User: My nanobody covers a mostly helical surface, edged by strands, on a response regulatory domain-containing protein from unclassified Candidatus Omnitrophota.

Target: MKAKILIIDDSADFRAQVKEYFKMHDLDVETFEAGTAEMGVAKASCVRPDIVLMDIHLPHGNGLEATKYIKEENPDCDVIVLTMLDVEVFRQAAQNAAVTDFIGKSEIYERLLPSVERCLRTVKNKK

Starting nanobody: QVQLAESGGGLVQAGGSLRLSCAASGRLSDDWLLGWFRQAPGKERDFVAGIVLRDGETYYADSVKGRFTITRDNYKNTLYLQMDSLKPEDTAVYYCKGIDAGRFRERLERVWGQGTLVTVSS

Computed backbone of the complex, before any changes:
């Protein structure tokens, strides 16, 4: 059983880096991608991912708002926010949106894999 | 109002091929995603394959990658699923689904077909 991860970020290069990072660490996951909040929400409805990696600075949409719609349809989906923004206001807003984790893009090598692995342990228990 | 109708299901031997069709009635803008899902007896409905209408991007569940191909005929407003190298595990009711991604801020519009049965005998 492979966990499903949806990466929502407008940078194709960044999404490729994340996928390569997962491969380098032998993470046995199925990955999907979206470049906009709108496509991200729609693909989440199709794929029903276990984990969403969400950039809150998406074109024409707010990543926290998209997180709200994804969580409403699938409360068991873990959403990890990835952002260039480290301001305290966004961290507090992410907590209020029931976000599983909030990680600065400068912190990815330290924090992303441990956060994903914690979520993956939860997926096993929920299934 | 968009409506979807599947056809092409049936009985096929393992190793065989089958092509499913999903005819759409109504207007599909480039903001739509179309996809195929399946539900085996006693299991949840699973994603099979999807296509983004704006750029034609396709994406697949790992379980069907390399065996199934999703395509669209824009002229006929029809979605296809070519299923090759079929296995008994592929036995399920197959559903077509559409999602209008352009309206997520108001209400995400979702449309399902009624399903078509595929039985793969050993």
């Amino acid at each position: 059983m492979k966990a499903k991860i949806l990466i929502i970020d407008d940078s194709a290069d960044f999404r490729a880096q994340v996928k390569e990072y997962f491969k380098m660490h032998d993470l046995d996951v199925e990955t999907f991608e979206a470049g906009t909040a709108e496509m991200g929400v729609a693909k989440a409805s199709c794929v029903r991912p276990d984990i969403v990696l969400m950039d809150i600075h998406l074109p024409h949409g707010n990543g926290l708002e998209a997180t709200k719609y994804i969580k409403e349809e699938n409360p068991d989906c873990d959403v990890i926010v990835l952002t260039m923004l480290d301001v305290e206001v966004f961290r507090q807003a992410a907590q209020n949106a029931a976000v599983t984790d909030f990680i600065g893009k400068s912190e990815i090598y330290e924090r992303l894999l441990p956060s994903v692995e914690r979520c993956l342990r939860t997926v096993k228990n929920k299934k | 109002q968009v409506q979807l109708a599947e056809s092409g299901g049936g009985l096929v031997q393992a190793g065989g091929s089958l092509r499913l069709s999903c005819a759409a009635s109504g207007r599909l803008s480039d903001d739509w995603l179309l996809g195929w899902f399946r539900q085996a007896p006693g299991k949840e409905r699973d994603f099979v394959a999807g296509i983004v209408l704006r750029d034609g991007e396709t994406y697949y569940a790992d379980s069907v990658k390399g065996r199934f191909t999703i395509t669209r005929d824009n002229y006929k407003n029809t979605l296809y699923l070519q299923m090759d190298s079929l296995k008994p595990e592929d036995t399920a009711v197959y559903y077509c689904k559409g999602i209008d991604a352009g309206r997520f801020r108001e209400r995400l519009e979702r449309v399902w077909g009624q399903g078509t049965l595929v039985t793969v005998s050993s």

How do they meet?

Advisor: The target offers a nonpolar patch around F32, M39, V41, A42, C46 and V47, with charged E38, K43, E65 and E73 nearby. The binder covers it with all three CDR loops and part of its framework. Numbering is sequential along each chain. All structures and outcomes here are computed, not measured.

User: Each candidate alters the reference, the best binder so far. Should I worry about Y to Q at position 59?

Advisor: Yes, binding is predicted to worsen greatly. Y59 in CDR2 rests against target F32, K43 and V47, and glutamine probably cannot replace that broad aromatic surface. The candidate has no reliable pose, so its contacts are unknown.

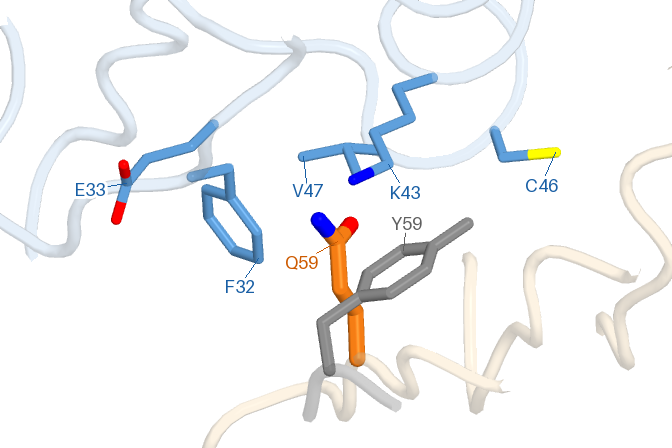
Y to Q at position 59, with the old side chain gray, the new one orange, and target residues including F32, K43 and V47 blue. Here and below, any dashes link polar atoms that lie close in one sampled model; a bond that most other predictions lack is treated as absent in the text.

User: How would you describe the impact of D to S at position 31?

Advisor: Positive, by prediction, and this becomes the reference. D31 in CDR1 only grazes target M39, and serine has no lasting contact, so the contacts don't explain the gain.

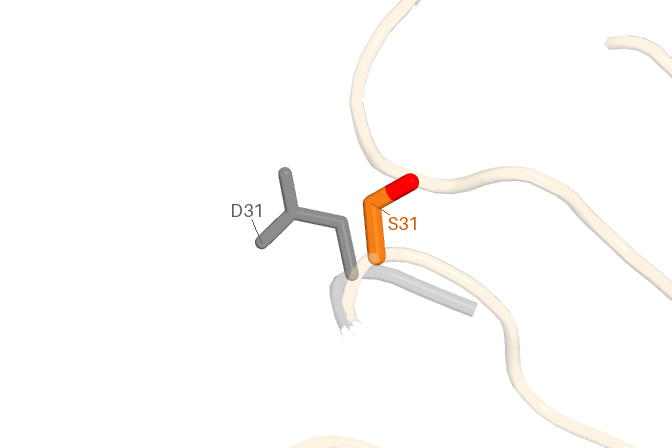
D to S at position 31, with no target residue near enough to draw.

User: What's the verdict on R to M at position 54, Y to Q at 59, K to L at 97 and R to T at 105?

Advisor: Unfavorable: much weaker predicted binding, with no dependable pose. Binder R54 and K97 only brush the target, but R105 forms a salt bridge with target E65. Losing it may hurt, though the substitution at 59 is already very damaging alone.

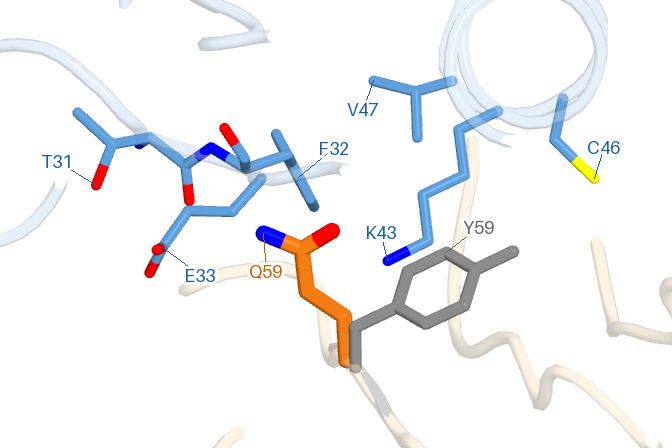
Y to Q at position 59, overlaid on the earlier pose near target F32, K43 and V47.

User: Could A to H at position 101 wreck binding?

Advisor: Yes, a steep drop is predicted. A101 in CDR3 sits against target E38 and M39. An imidazole ring may be too large there, although the candidate cannot be placed with confidence.

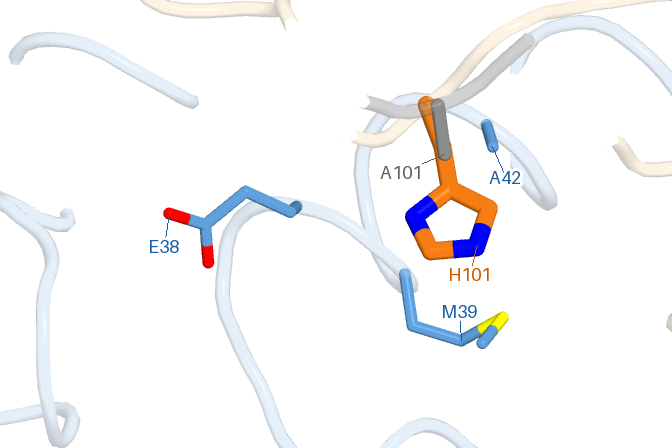
A to H at position 101, beside target E38, M39 and A42.

User: What impact does R to Q at position 110 have?

Advisor: Negative, the prediction says. R110 in CDR3 hydrogen-bonds to target S45 and forms a salt bridge with E73. Glutamine hydrogen-bonds to both but is neutral, which suggests the positive charge matters.

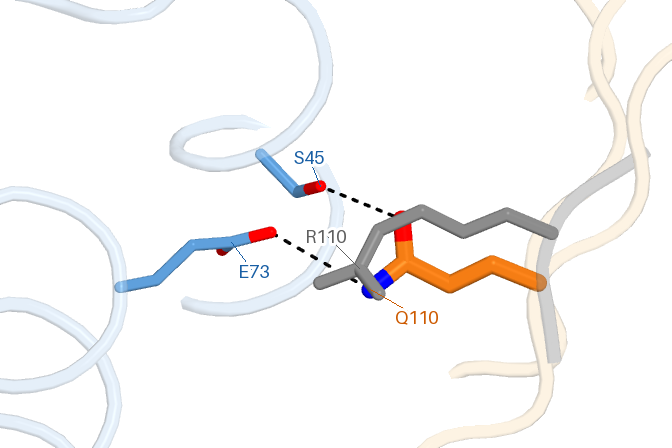
R to Q at position 110, with target S45 and E73.

User: What's the verdict on L to I at position 33, A to D at 101, R to N at 107 and R to E at 110?

Advisor: Unfavorable: far weaker modelled binding, and no trustworthy pose. In the reference, L33 lies against target M39, A42 and K43, while R107 has no stable partner. The new acids at 101 and 110 would face target E38 and E73, so repulsion is plausible, but no substitution is isolated.

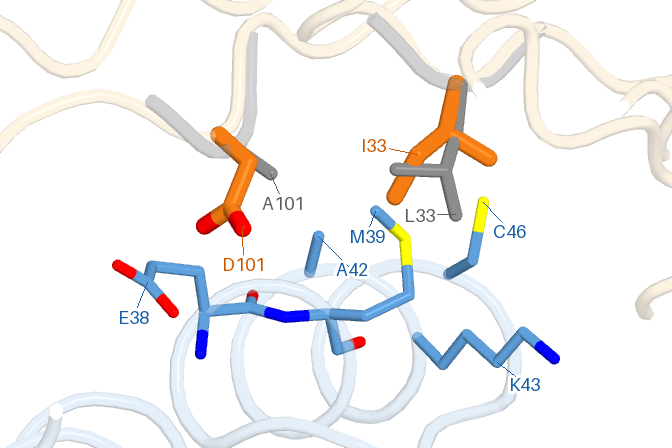
L to I at position 33 and A to D at 101, overlaid on the earlier pose near target E38, M39, A42 and K43.

User: I'm worried about L to I at position 108. Should I be?

Advisor: Yes, binding is expected to weaken. L108 in CDR3 nestles against target V41 and Y69, whereas isoleucine only skims V41. Branching closer to the backbone seems to fit less well.

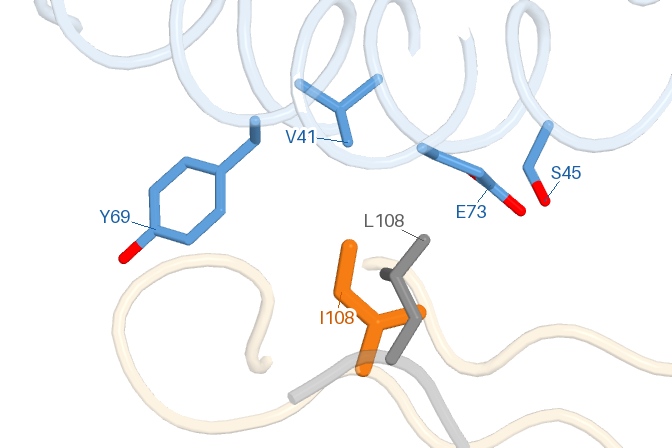
L to I at position 108, near target V41 and Y69.

User: How would you describe R to Y at both positions 105 and 107?

Advisor: Strongly negative in the prediction, with the pose unresolved. Tyrosine cannot keep R105's salt bridge to target E65. That is the likelier cause, since R107 has no steady contact, but the two change together.

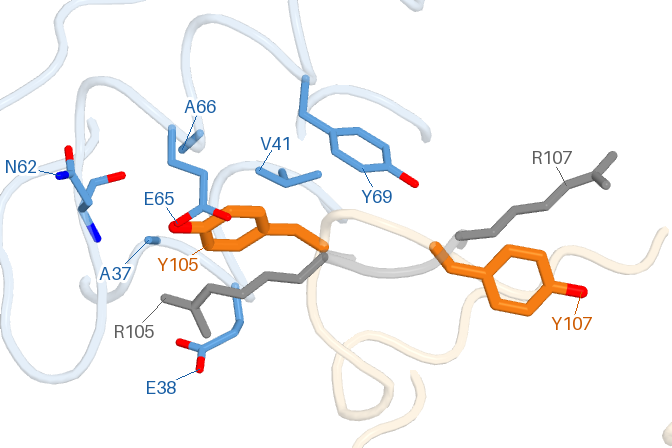
R to Y at positions 105 and 107, overlaid on the earlier pose near target E38, E65 and Y69.

User: And the verdict on I to W at position 99 with R to S at 110?

Advisor: Unfavorable: much weaker computed binding, without a convincing pose. I99 in CDR3 fits against target A42 and C46, where tryptophan may be too bulky. Serine also gives up the charge facing target E73, so either could be responsible.

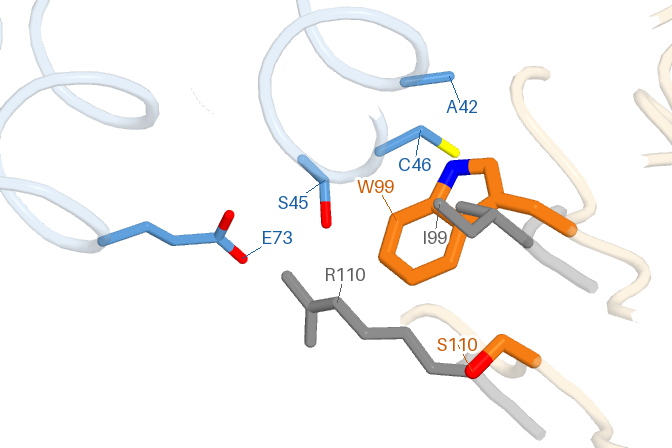
I to W at position 99 and R to S at 110, with target A42, S45, C46 and E73.

User: Should I worry about R to Q at position 54, E to T at 57, A to L at 101 and F to Y at 104?

Advisor: Yes, predicted binding falls sharply, and the new contacts are uncertain. Threonine removes E57's salt bridge to target K43, and leucine may crowd target E38 and M39. R54 is peripheral, while F104 lies against target E38, V41, E65, A66 and Y69. The effects cannot be separated.

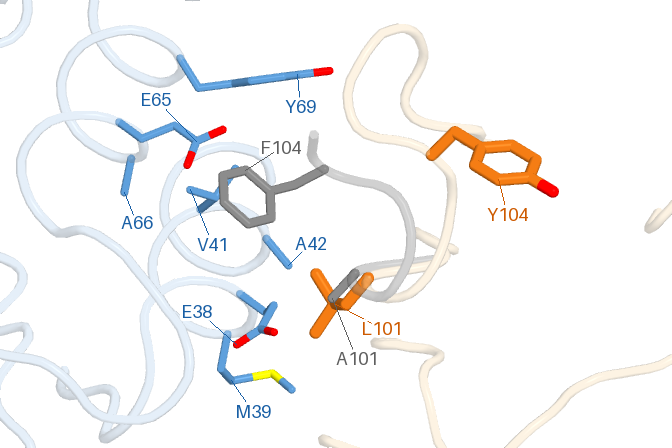
F to Y at position 104 and A to L at 101, overlaid on the earlier pose near target E38, M39, V41 and Y69.

User: What's the impact of F to Y at position 104 with R to K at 110?

Advisor: Positive, as modelled, and both enter the reference. Tyrosine keeps an aromatic ring against target E38, V41 and Y69, though it leaves E65 and A66. Lysine keeps the salt bridge to target E73 but drops the hydrogen bond to S45.

Elsewhere, binder R54 gains a salt bridge to target E38. Binder R105 gains a hydrogen bond to the backbone of target H60, and its own backbone bonds to target Y69, which binder L108 no longer touches. This rearrangement may help, but neither substitution earns the credit alone.

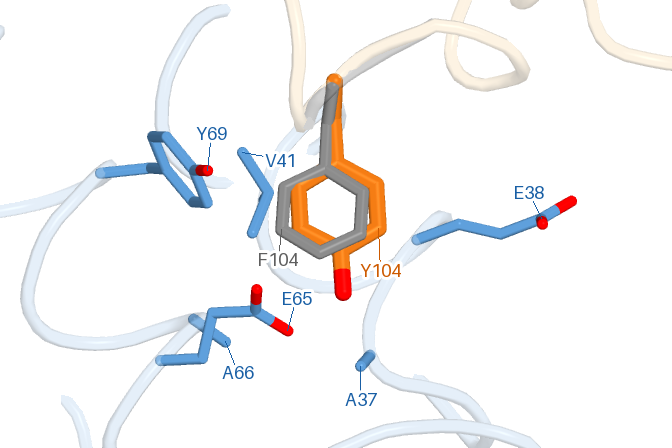
F to Y at position 104, among target E38, V41, E65 and Y69.

User: What's the verdict on Y to H at position 59, Y to S at 104, R to W at 105 and K to R at 110?

Advisor: Unfavorable: far weaker predicted binding, with no settled pose. Arginine preserves the charge at 110, but the others shrink the ring against target F32 and K43, remove the ring against V41 and Y69, and delete the charge facing E65. Those losses probably add up.

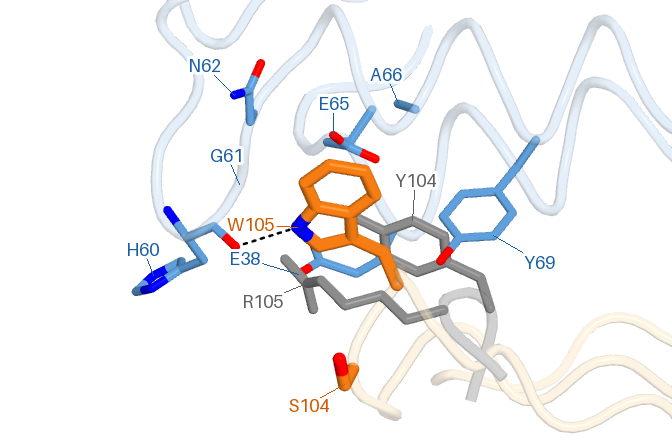
R to W at position 105 and Y to S at 104, near target E38, H60, E65 and Y69.

User: Might R to G at position 107 wreck binding?

Advisor: No, it is predicted to enhance it, and glycine joins the reference. Neither residue holds a target contact, and binder R105 loses its hydrogen bond to target H60, so the contacts offer no explanation. Glycine might let CDR3 bend more comfortably.

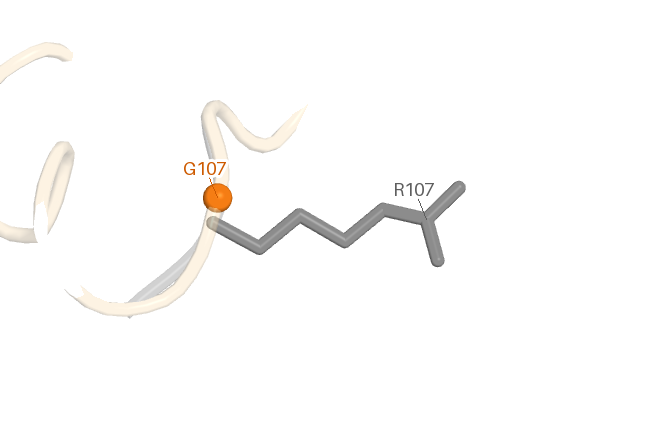
R to G at position 107, with no target residue within drawing range.

User: How would you describe S to N at position 29, S to D at 31, L to V at 53 and D to N at 100?

Advisor: Positive, according to the prediction, and all four carry forward. Position 31 returns to aspartate, just brushing target M39 before and after, and the others make no persistent contact. Any benefit is presumably indirect and cannot be assigned to one substitution.

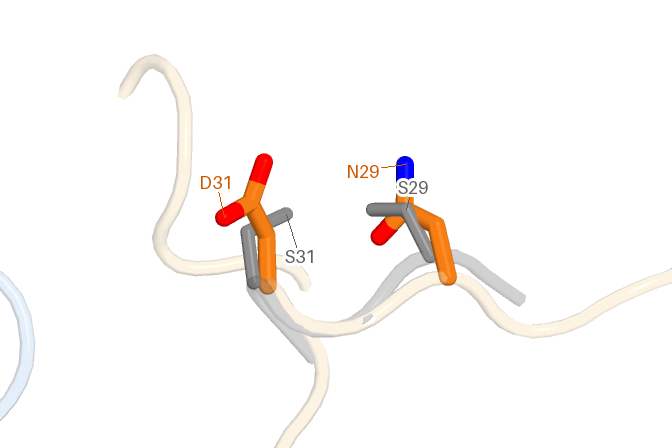
S to D at position 31 and S to N at 29, with no target residue close enough to show.

User: What's the verdict on A to V at position 101?

Advisor: Unfavorable: weaker predicted binding. Alanine touches target E38, while valine meets A42 instead. Binder L33 loses target M39 and K43, and binder L108 loses A42, suggesting that even modest extra bulk displaces neighbors.

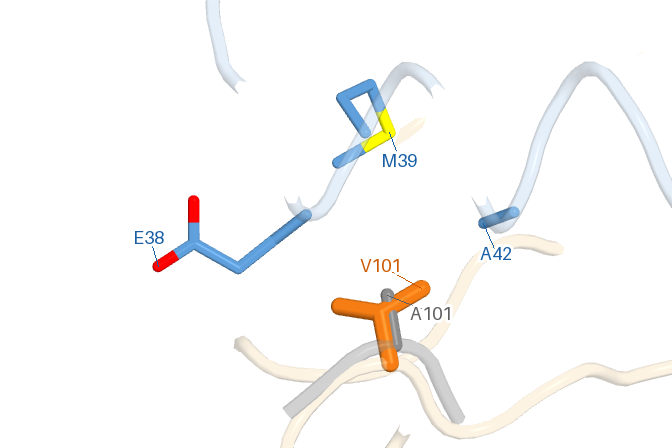
A to V at position 101, beside target E38, M39 and A42.

User: Should I worry about D to F at position 31, L to M at 33, K to Y at 97 and A to H at 101?

Advisor: Yes, binding is predicted to be much worse, in a different pose. Position 33 trades target M39 and K43 for S45 and C46, keeping A42. Y97 hydrogen-bonds to target E73, where lysine only grazed S45, but F31 and H101 have no stable contacts. Histidine is a suspect, given its effect alone.

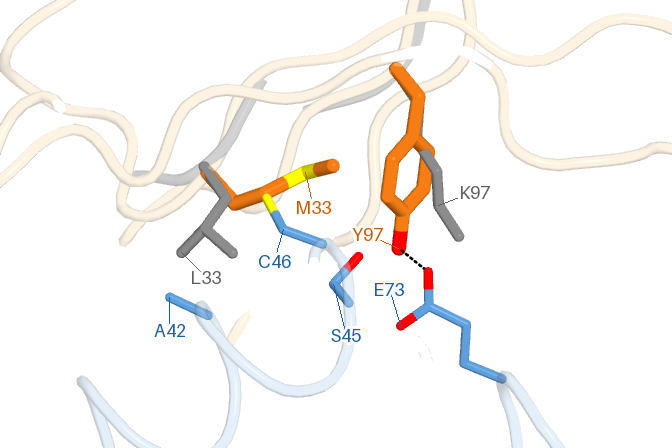
L to M at position 33 and K to Y at 97, with the old binder overlaid on the new pose near target A42, S45, C46 and E73.

User: Which design comes out best, and what does this target want?

Advisor: The best is the current reference: QVQLAESGGGLVQAGGSLRLSCAASGRLNDDWLLGWFRQAPGKERDFVAGIVVRDGETYYADSVKGRFTITRDNYKNTLYLQMDSLKPEDTAVYYCKGINAGRYREGLEKVWGQGTLVTVSS

It differs from the start by N29, V53, N100, Y104, G107 and K110, and is predicted to be far better, with a confidently modelled interface.

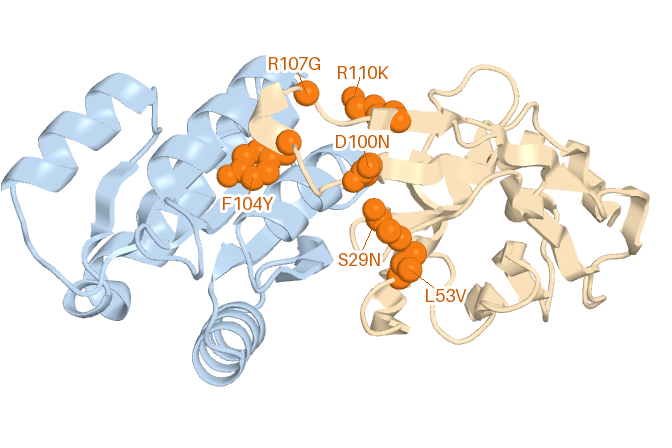
The final complex, target pale blue and binder pale orange, with side chains that differ from the start as orange spheres.

The predictions favor aromatic rings at binder position 59, against target F32 and K43, and at 104, against E38, V41 and Y69. They favor aliphatic L33, I99 and L108 around target A42, with small alanine at 101. Framework F37 and F47 cover target C46, F32 and V47, though neither is varied.

Charges are complementary in the favored design: binder E57 pairs with target K43, R105 with E65, and K110 with E73, while also hydrogen-bonding to S45. Only at 110 is the charge tested alone.

The predictions discourage extra bulk at 101, isoleucine at 108, glutamine at 59 and losing the positive charge at 110. Loop positions with little target contact appear to leave more room for improvement.